Researcher: The target is a transglutaminase-like superfamily protein from Streptomyces, with this sequence: MREADDAYSYTRTAFEFVRDVISHSADSGDPRVPWRASDVLATRNGICYAKSVALTALLRARGVPAGLCCQRLTGDGTHPVVHGLVALRLPGHDRWVRVDPRGNGPGIDAQFSPEKERLAWAVREEFNEIDYPVVYAAPPEVILPALRGARNRSELWQNLPVGL

The starting minibinder is: MKIKAKRLNDDEYFVKLENGQEFIVTKSLAKKYLKIEKGKLAKILKKILEVKPNEYLQPIDDN

A model of the two together, with the target as the first chain:
């Protein structure tokens, strides 16, 4: 019970730090494309995948099971992209809890809310969006090469993965 | 692609692909996903859902 309260509190704090203190590159205009958790933390910058890698690392460092999960988002149904977020396991929970450390702003209100999920985006099935039913131990093979291969955020943005 | 899977409990599978990817699949979510999707991940998930406790799928070639 005390360990559960400590894990809950740490997870909330780590989530809010990555959500609020580490800038999303699309919001800030930062051209750097970090992908290692240490580089994300040092630069205070990353896109959804990199921020999710950083949060996963922070959680694992304190013994909270965590991994990477994904959604397909499409805008109006015609422009699919893979969005990355984090799944984690709190003590006493029998399922993965998802959190989205992307960063809040107009139309985005992601929260640490394990009892009632609050992500940056809920999938809209009528727009061909979907929650992928997997929790990855390491960045999916389609994502990591895209991050590592881009010279800057603008190039990455033109080549975001469209599916898993 | 070769696939190794182990059922962890009534609702979860651990999966390792030959490319080194490792992930956990939630059976109930995978079933919902499979009602809609038919692509490469869907084919993998169909195979995984047939794994019994403490069994591994034999490697299969998907190419």
């Amino acid at each position: 019970m005390r360990e559960a309260d400590d894990a809950y509190s740490y997870t909330r704090t780590a989530f809010e730090f990555v959500r609020d203190v580490i800038s999303h590159s699309a919001d800030s205009g930062d051209p750097r494309v970090p992908w290692r958790a240490s580089d994300v933390l040092a630069t205070r910058n990353g896109i959804c995948y990199a921020k999710s890698v950083a949060l996963t690392a922070l959680l694992r460092a304190r013994g909270v099971p965590a991994g990477l999960c994904c959604q397909r988002l499409t805008g109006d149904g015609t422009h699919p992209v893979v969005h990355g977020l984090v799944a984690l396991r709190l003590p006493g929970h029998d399922r993965w809890v998802r959190v989205d450390p992307r960063g809040n702003g107009p139309g985005i209100d992601a929260q640490f809310s394990p009892e009632k999920e609050r992500l940056a985006w809920a999938v809209r099935e009528e727009f061909n969006e979907i929650d992928y039913p997997v929790v990855y131990a390491a960045p999916p093979e389609v994502i990591l090469p895209a991050l590592r291969g881009a010279r800057n955020r603008s190039e990455l943005w033109q080549n975001l993965p469209v599916g898993l | 692609m070769k696939i190794k899977a182990k059922r962890l409990n009534d609702d979860e599978y651990f999966v390792k692909l030959e490319n080194g990817q490792e992930f956990i699949v939630t059976k109930s979510l995978a079933k919902k996903y499979l009602k809609i999707e038919k692509g490469k991940l869907a084919k993998i998930l169909k195979k995984i859902l047939e794994v019994k406790p403490n069994e591994y799928l034999q490697p299969i070639d998907d190419n």

Modeller: All structures and outcomes here are model predictions, untested by experiment.

Researcher: The first trial is N19Y, at a binder loop residue that grazes target E141. What would you expect?

Modeller: Expect weaker binding. The tyrosine finds no lasting partner, and binder E12 loses its bonds to target R89 and W96. Contacts form with target D94 and R95 but apparently don't compensate.

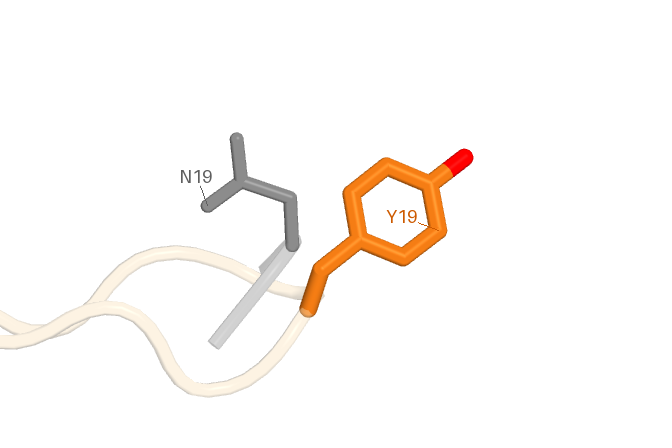
N19Y with no target residue near enough to draw; close-ups show old side chains in gray, new ones in orange and target residues in blue. Throughout, dashed lines are the polar contacts of just the one model drawn; the text follows the consensus of the predictions, so the two can differ.

Researcher: Binder E12, on the second strand, forms a salt bridge with target R89 and a hydrogen bond with W96. Does E12Y improve binding?

Modeller: No, predicted binding is far worse, with no reliable placement on the target. Losing the charge pair may matter in this parent.

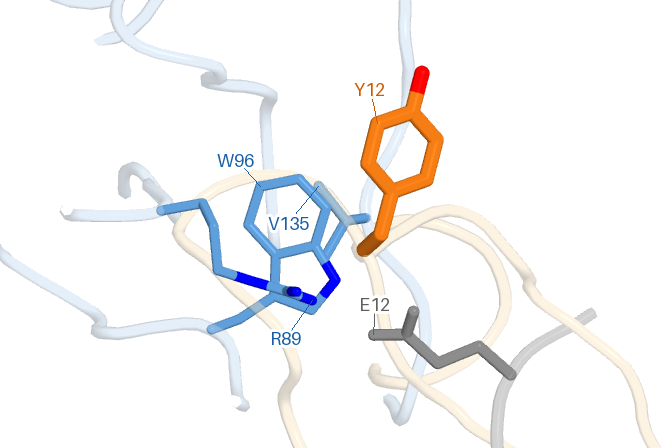
E12Y overlaid on the parent's pose, with target R89, W96 and V135.

Researcher: Binder E37, in a loop, pairs with target R72 and rests against I130. Does E37Y reduce affinity?

Modeller: Yes, computed affinity drops sharply. Tyrosine still touches I130 and hydrogen-bonds to R72, but a neutral hydroxyl is probably a poor substitute for a carboxylate beside arginine.

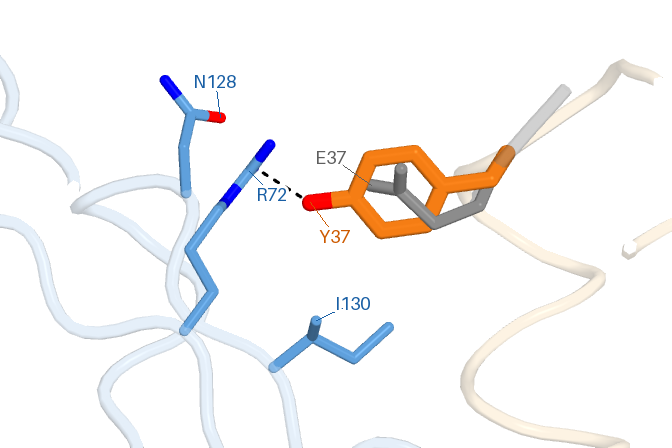
E37Y with target R72, N128 and I130.

Researcher: Binder A30, in the first helix, sits against target P133. Tell me whether A30I gains or loses affinity.

Modeller: It is predicted to lose heavily, and no dependable complex emerges. There may be too little room for a branched side chain.

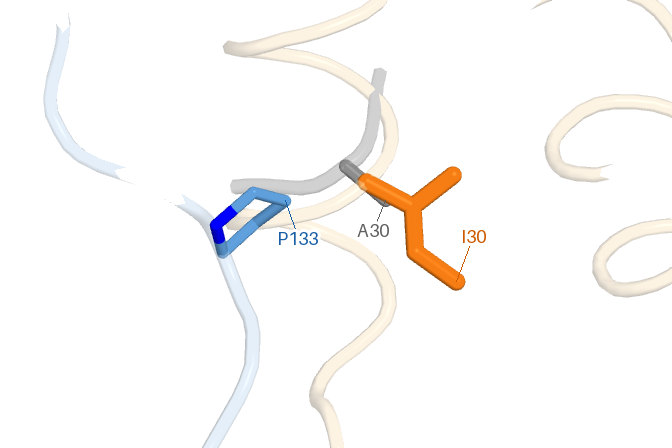
A30I overlaid on the parent's pose, with target P133.

Researcher: Take I24P, L29A, K32L and E37L together. Binder I24, on the third strand, touches target W96 and pairs backbones with V135. L29 meets target P133, K32 brushes E125, and E37 holds R72. What would you expect?

Modeller: Expect much weaker binding, with no convincing pose. Proline lacks the amide hydrogen used in strand pairing, and leucine cannot form a salt bridge, but neither can be singled out.

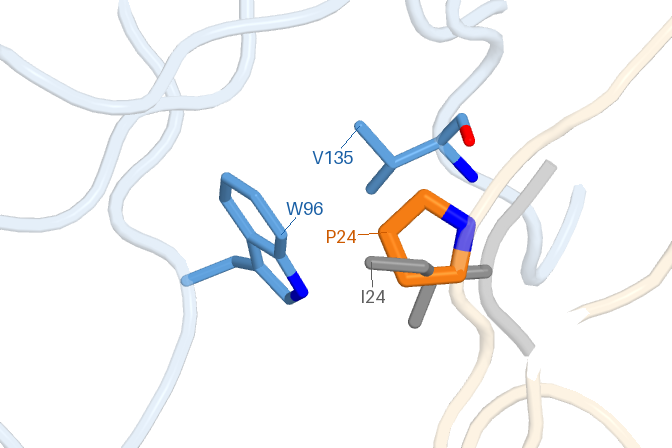
I24P overlaid on the parent's pose, with target W96 and V135.

Researcher: Does combining I24V, L29Y, A30Y and L45I help? Binder I24 lies against target W96, while L29, A30 and the second helix's L45 surround target P133.

Modeller: No, modelled binding is far worse, and the binder's position is uncertain. Two tyrosines could crowd the proline, though the mutations aren't separated.

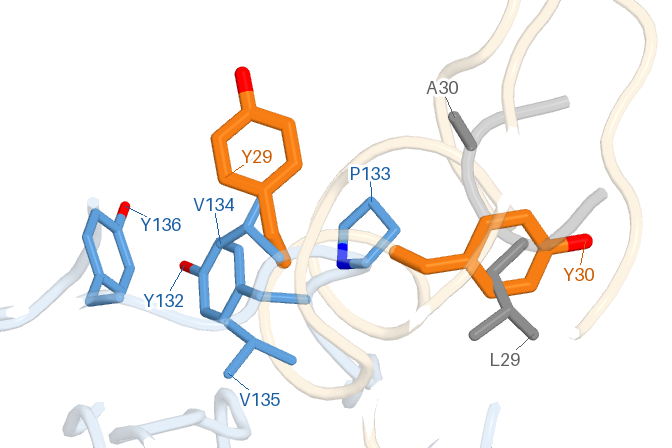
L29Y and A30Y overlaid on the parent's pose, with target Y132 through Y136.

Researcher: Do E12Q, I24L, L29G and E37R reduce affinity? The original residues contact target R89, W96, P133 and R72, respectively.

Modeller: Yes, predicted affinity falls steeply. Binder Q12 and L24 both touch target W96, but G29 hardly reaches P133, and R37 puts positive charge beside R72. Binder E22 also loses its backbone bond to target A137. Several of these could contribute.

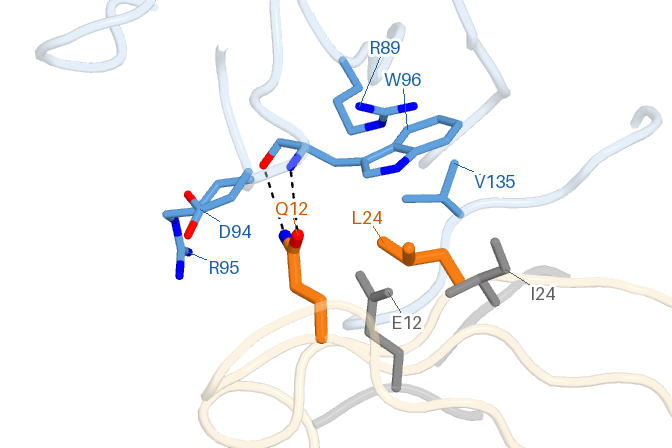
I24L and E12Q with target R89, R95, W96 and V135.

Researcher: Binder F23, on the third strand, lies against target V134 and Y136. Tell me whether F23A gains or loses affinity.

Modeller: It gains predicted affinity and becomes the parent. Alanine only skims target V134 and V135. Binder E12 leaves target R89 for R95 and the W96 backbone, while binder N9 bonds to the backbone of target D94. Removing the ring may let the binder settle more comfortably.

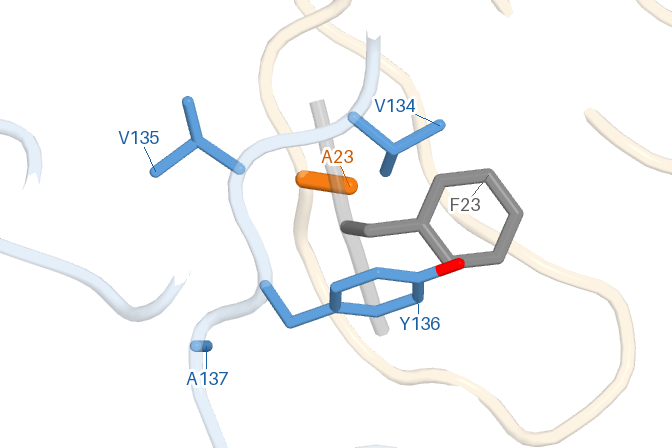
F23A with target V134, V135, Y136 and A137.

Researcher: Binder N9, on the first strand, now has that D94 bond and touches target R95. What would you expect from N9P?

Modeller: Expect much weaker binding. Proline makes no steady contact, and binder E12 swings back to target R89, giving up its packing against R95 and W96. The asparagine may help seat this parent.

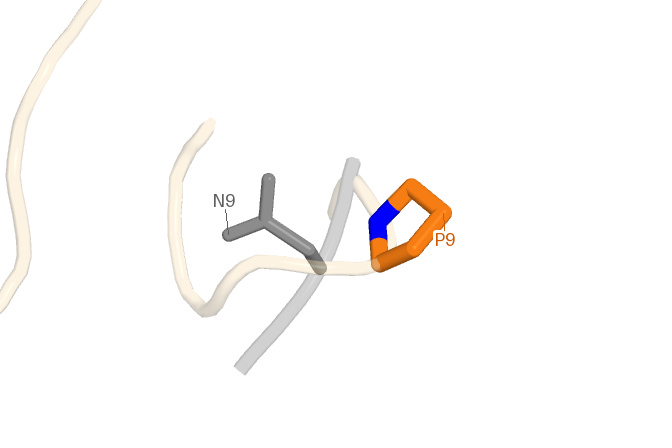
N9P, with the parent overlaid on the new pose and no target residue near enough to draw.

Researcher: Does N9Y, replacing the same contacts with target D94 and R95, make the binder stick better?

Modeller: No, it is predicted to bind far worse. Tyrosine lies against target R89 instead, and binder Q21 loses its hydrogen bond to target A137. Neither replacement reproduces the asparagine's bond, which may explain both losses.

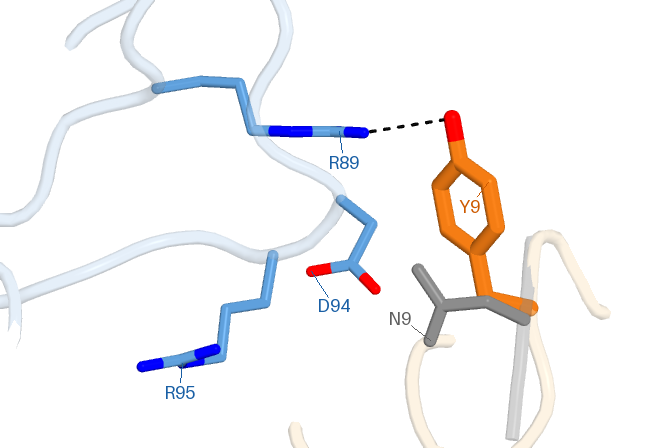
N9Y with target R89, D94 and R95.

Researcher: Do E12D, N19L, V25F and E37Y reduce affinity? Binder E12 contacts target R95 and W96, N19 hydrogen-bonds to E141, V25 grazes P133 and V134, and E37 pairs with R72.

Modeller: Yes, computed affinity falls greatly, with no trustworthy pose. E37Y is a suspect, having hurt on its own earlier, but the others may add to it.

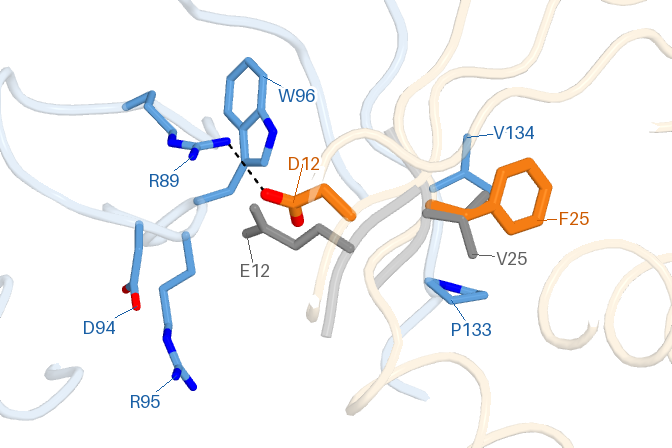
E12D and V25F with target R95, W96, P133 and V134.

Researcher: In this parent, binder E12 leans on target R95 and W96 and bonds to the W96 backbone. Tell me whether E12Y now gains or loses affinity.

Modeller: It again loses heavily in the prediction, without a settled pose. The R89 salt bridge was already absent, so its loss cannot be the whole explanation.

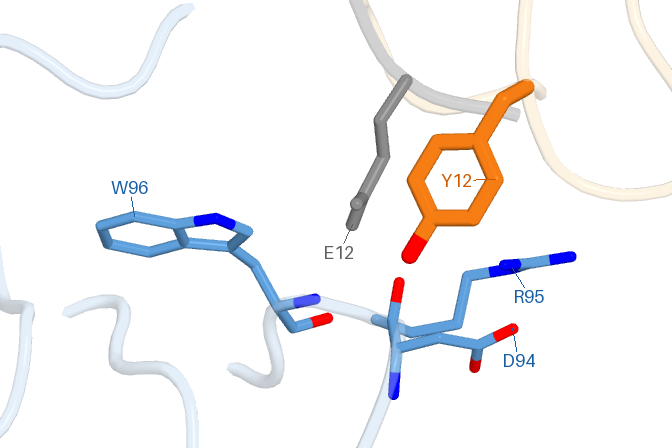
E12Y overlaid on the parent's pose, with target D94, R95 and W96.

Researcher: What would you expect from D10E, Q21E, T26F and Y33L? Binder D10 brushes target R95, and Q21 contacts Y136 through A138. T26 pairs backbones with target P133, and Y33 covers I130, Y132 and P133.

Modeller: Expect roughly unchanged binding, so the parent stays. Binder L33 keeps the tyrosine's partners, and F26 keeps the backbone bond while reaching target W96, R98 and V135. Neither new glutamate holds a contact, and binder E22 loses its bond to target A137. Gains and losses may cancel.

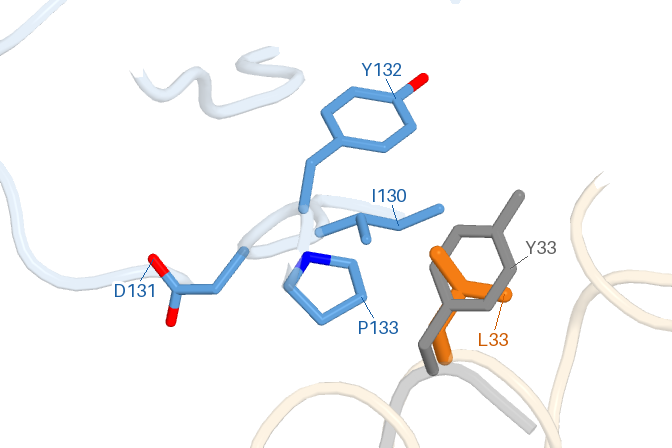
Y33L with target I130, D131, Y132 and P133.

Researcher: Do E12Y, K16I, Q21N and I36R together improve binding? Binder E12 contacts target R95 and W96, K16 has no steady partner, Q21 meets Y136 through A138, and I36, in the first helix, touches I130.

Modeller: Yes, predicted binding improves, and all four carry forward. Binder Y12 keeps the glutamate's contacts, I16 still has none, and N21 bonds to the backbone of target A138. Binder R36 lies along target E125 and I130 and bonds to the E129 backbone, perhaps outweighing repulsion from nearby R72. No single mutation can take credit, but E12Y evidently depends on its company.

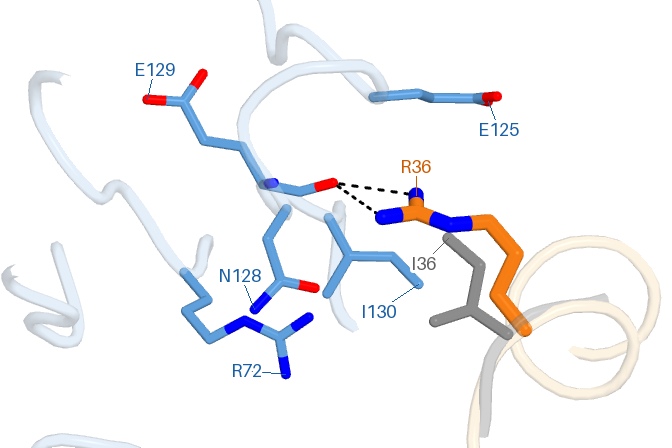
I36R with target R72, E125, E129 and I130.

Researcher: Binder L29 rests on target P133. Does L29T reduce affinity?

Modeller: No, predicted affinity holds steady, and the parent is kept. Threonine touches target P133 and also D131, so a large hydrophobic side chain seems unnecessary here.

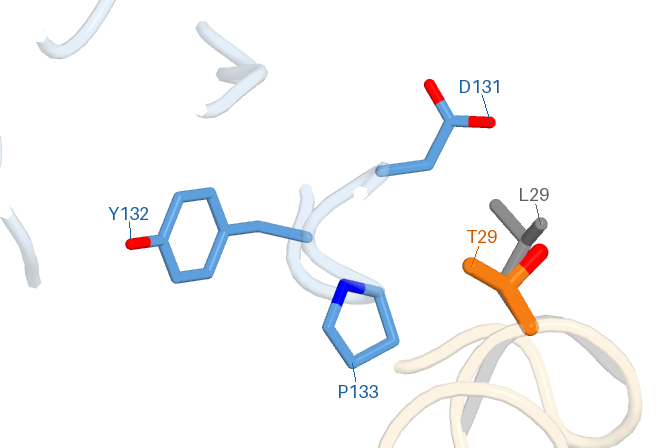
L29T with target D131, Y132 and P133.

Researcher: Tell me whether E22D, L29R, R36L and L45G gain or lose affinity. Binder E22 pairs backbones with target A137, L29 and L45 touch P133, and R36 contacts E125, E129 and I130.

Modeller: They lose a great deal of predicted affinity, leaving no credible pose. Leucine cannot make arginine's side-chain hydrogen bonds, and glycine could loosen the second helix, but the cause is unresolved.

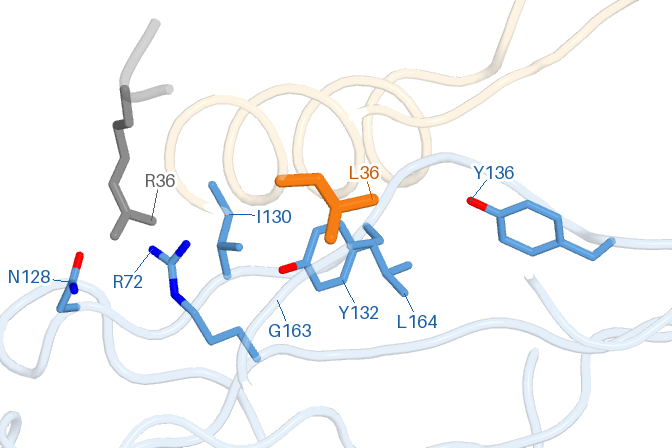
R36L overlaid on the parent's pose, with target R72, N128, I130 and Y132.

Researcher: What would you expect from Y12E, I24F, T26R and R36S? Binder Y12 and I24 touch target W96, T26 pairs with the P133 backbone, and R36 spans E125, E129 and I130.

Modeller: Expect weaker binding. Binder E12 regains the salt bridge to target R89, and F24 keeps the isoleucine's contacts. However, R26 loses the backbone bond and S36 scarcely reaches target I130, which plausibly accounts for the decline.

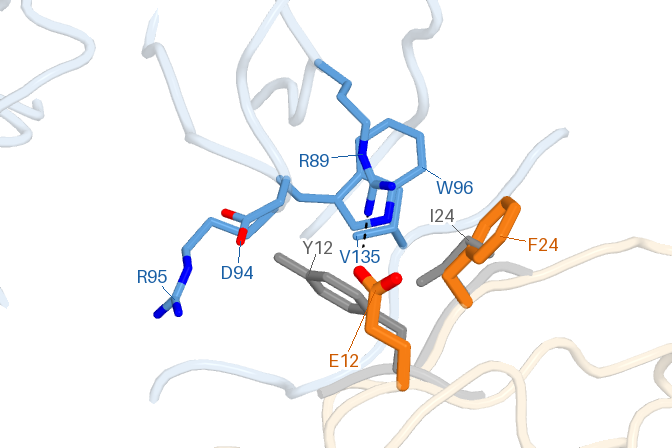
I24F and Y12E with target R89, R95, W96 and V135.

Researcher: Do Y12E, A23F, R36I and E37D help? Binder Y12 lies on target R95 and W96, A23 skims V134 through Y136, R36 contacts E125, E129 and I130, and E37 pairs with R72.

Modeller: No, modelled binding is far worse, with no secure placement. Three mutations restore starting residues, undoing parts of both improvements, and the shorter aspartate may struggle to reach target R72. Their shares are unknown.

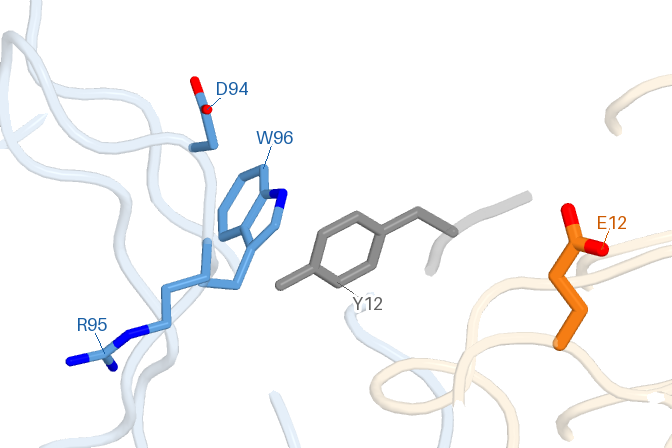
Y12E overlaid on the parent's pose, with target D94, R95 and W96.

Researcher: Binder A30 still sits against target P133. Does A30V reduce affinity?

Modeller: Yes, predicted affinity drops sharply, and no reliable pose remains. Like isoleucine, valine may be too bulky here, and both suit helices less well than alanine.

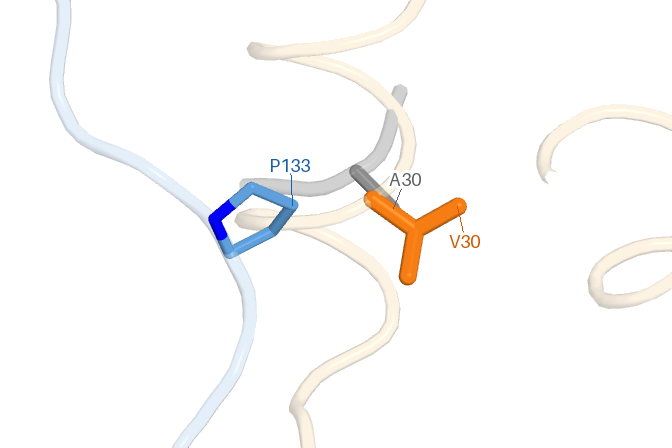
A30V overlaid on the parent's pose, with target P133.

Researcher: Which design comes out best?

Modeller: The one carrying F23A, E12Y, K16I, Q21N and I36R. It has a confidently modelled interface and better predicted binding than the start: MKIKAKRLNDDYYFVILENGNEAIVTKSLAKKYLKREKGKLAKILKKILEVKPNEYLQPIDDN

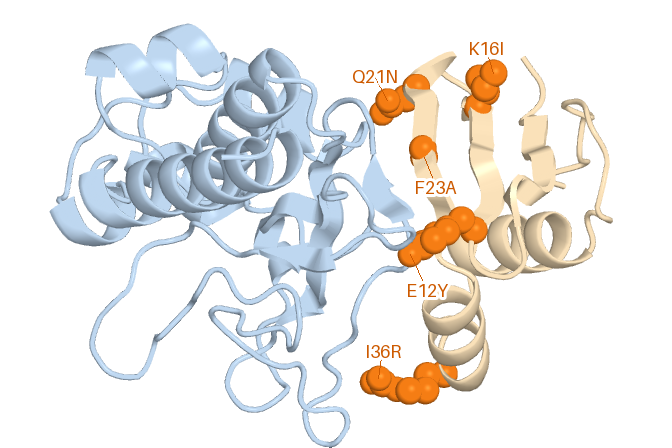
The final complex, with the target pale blue, the binder pale orange and side chains that differ from the start as orange spheres.

Researcher: What does this target want from a binder?

Modeller: The predictions favor a strand whose backbone at binder positions 22, 24 and 26 pairs with target A137, V135 and P133. Along it, they favor alanine over phenylalanine at 23 and a hydrophobic residue at 24 against target W96, with proline probably best avoided.

Around target I130, Y132 and P133, they favor close packing from binder A30, Y33, L41 and L45. Position 30 should stay small, while 29 accepts threonine and 33 accepted leucine within a combination. Binder 37 is best left as glutamate, facing target R72.

Binder Y12 against target R95 and W96, N21 at A138 and R36 beside E125 and E129 are supported only as a set with I16. The predictions argue against introducing Y12 alone, putting proline or tyrosine at 9 or tyrosine at 19, and giving up the negative charge at 37.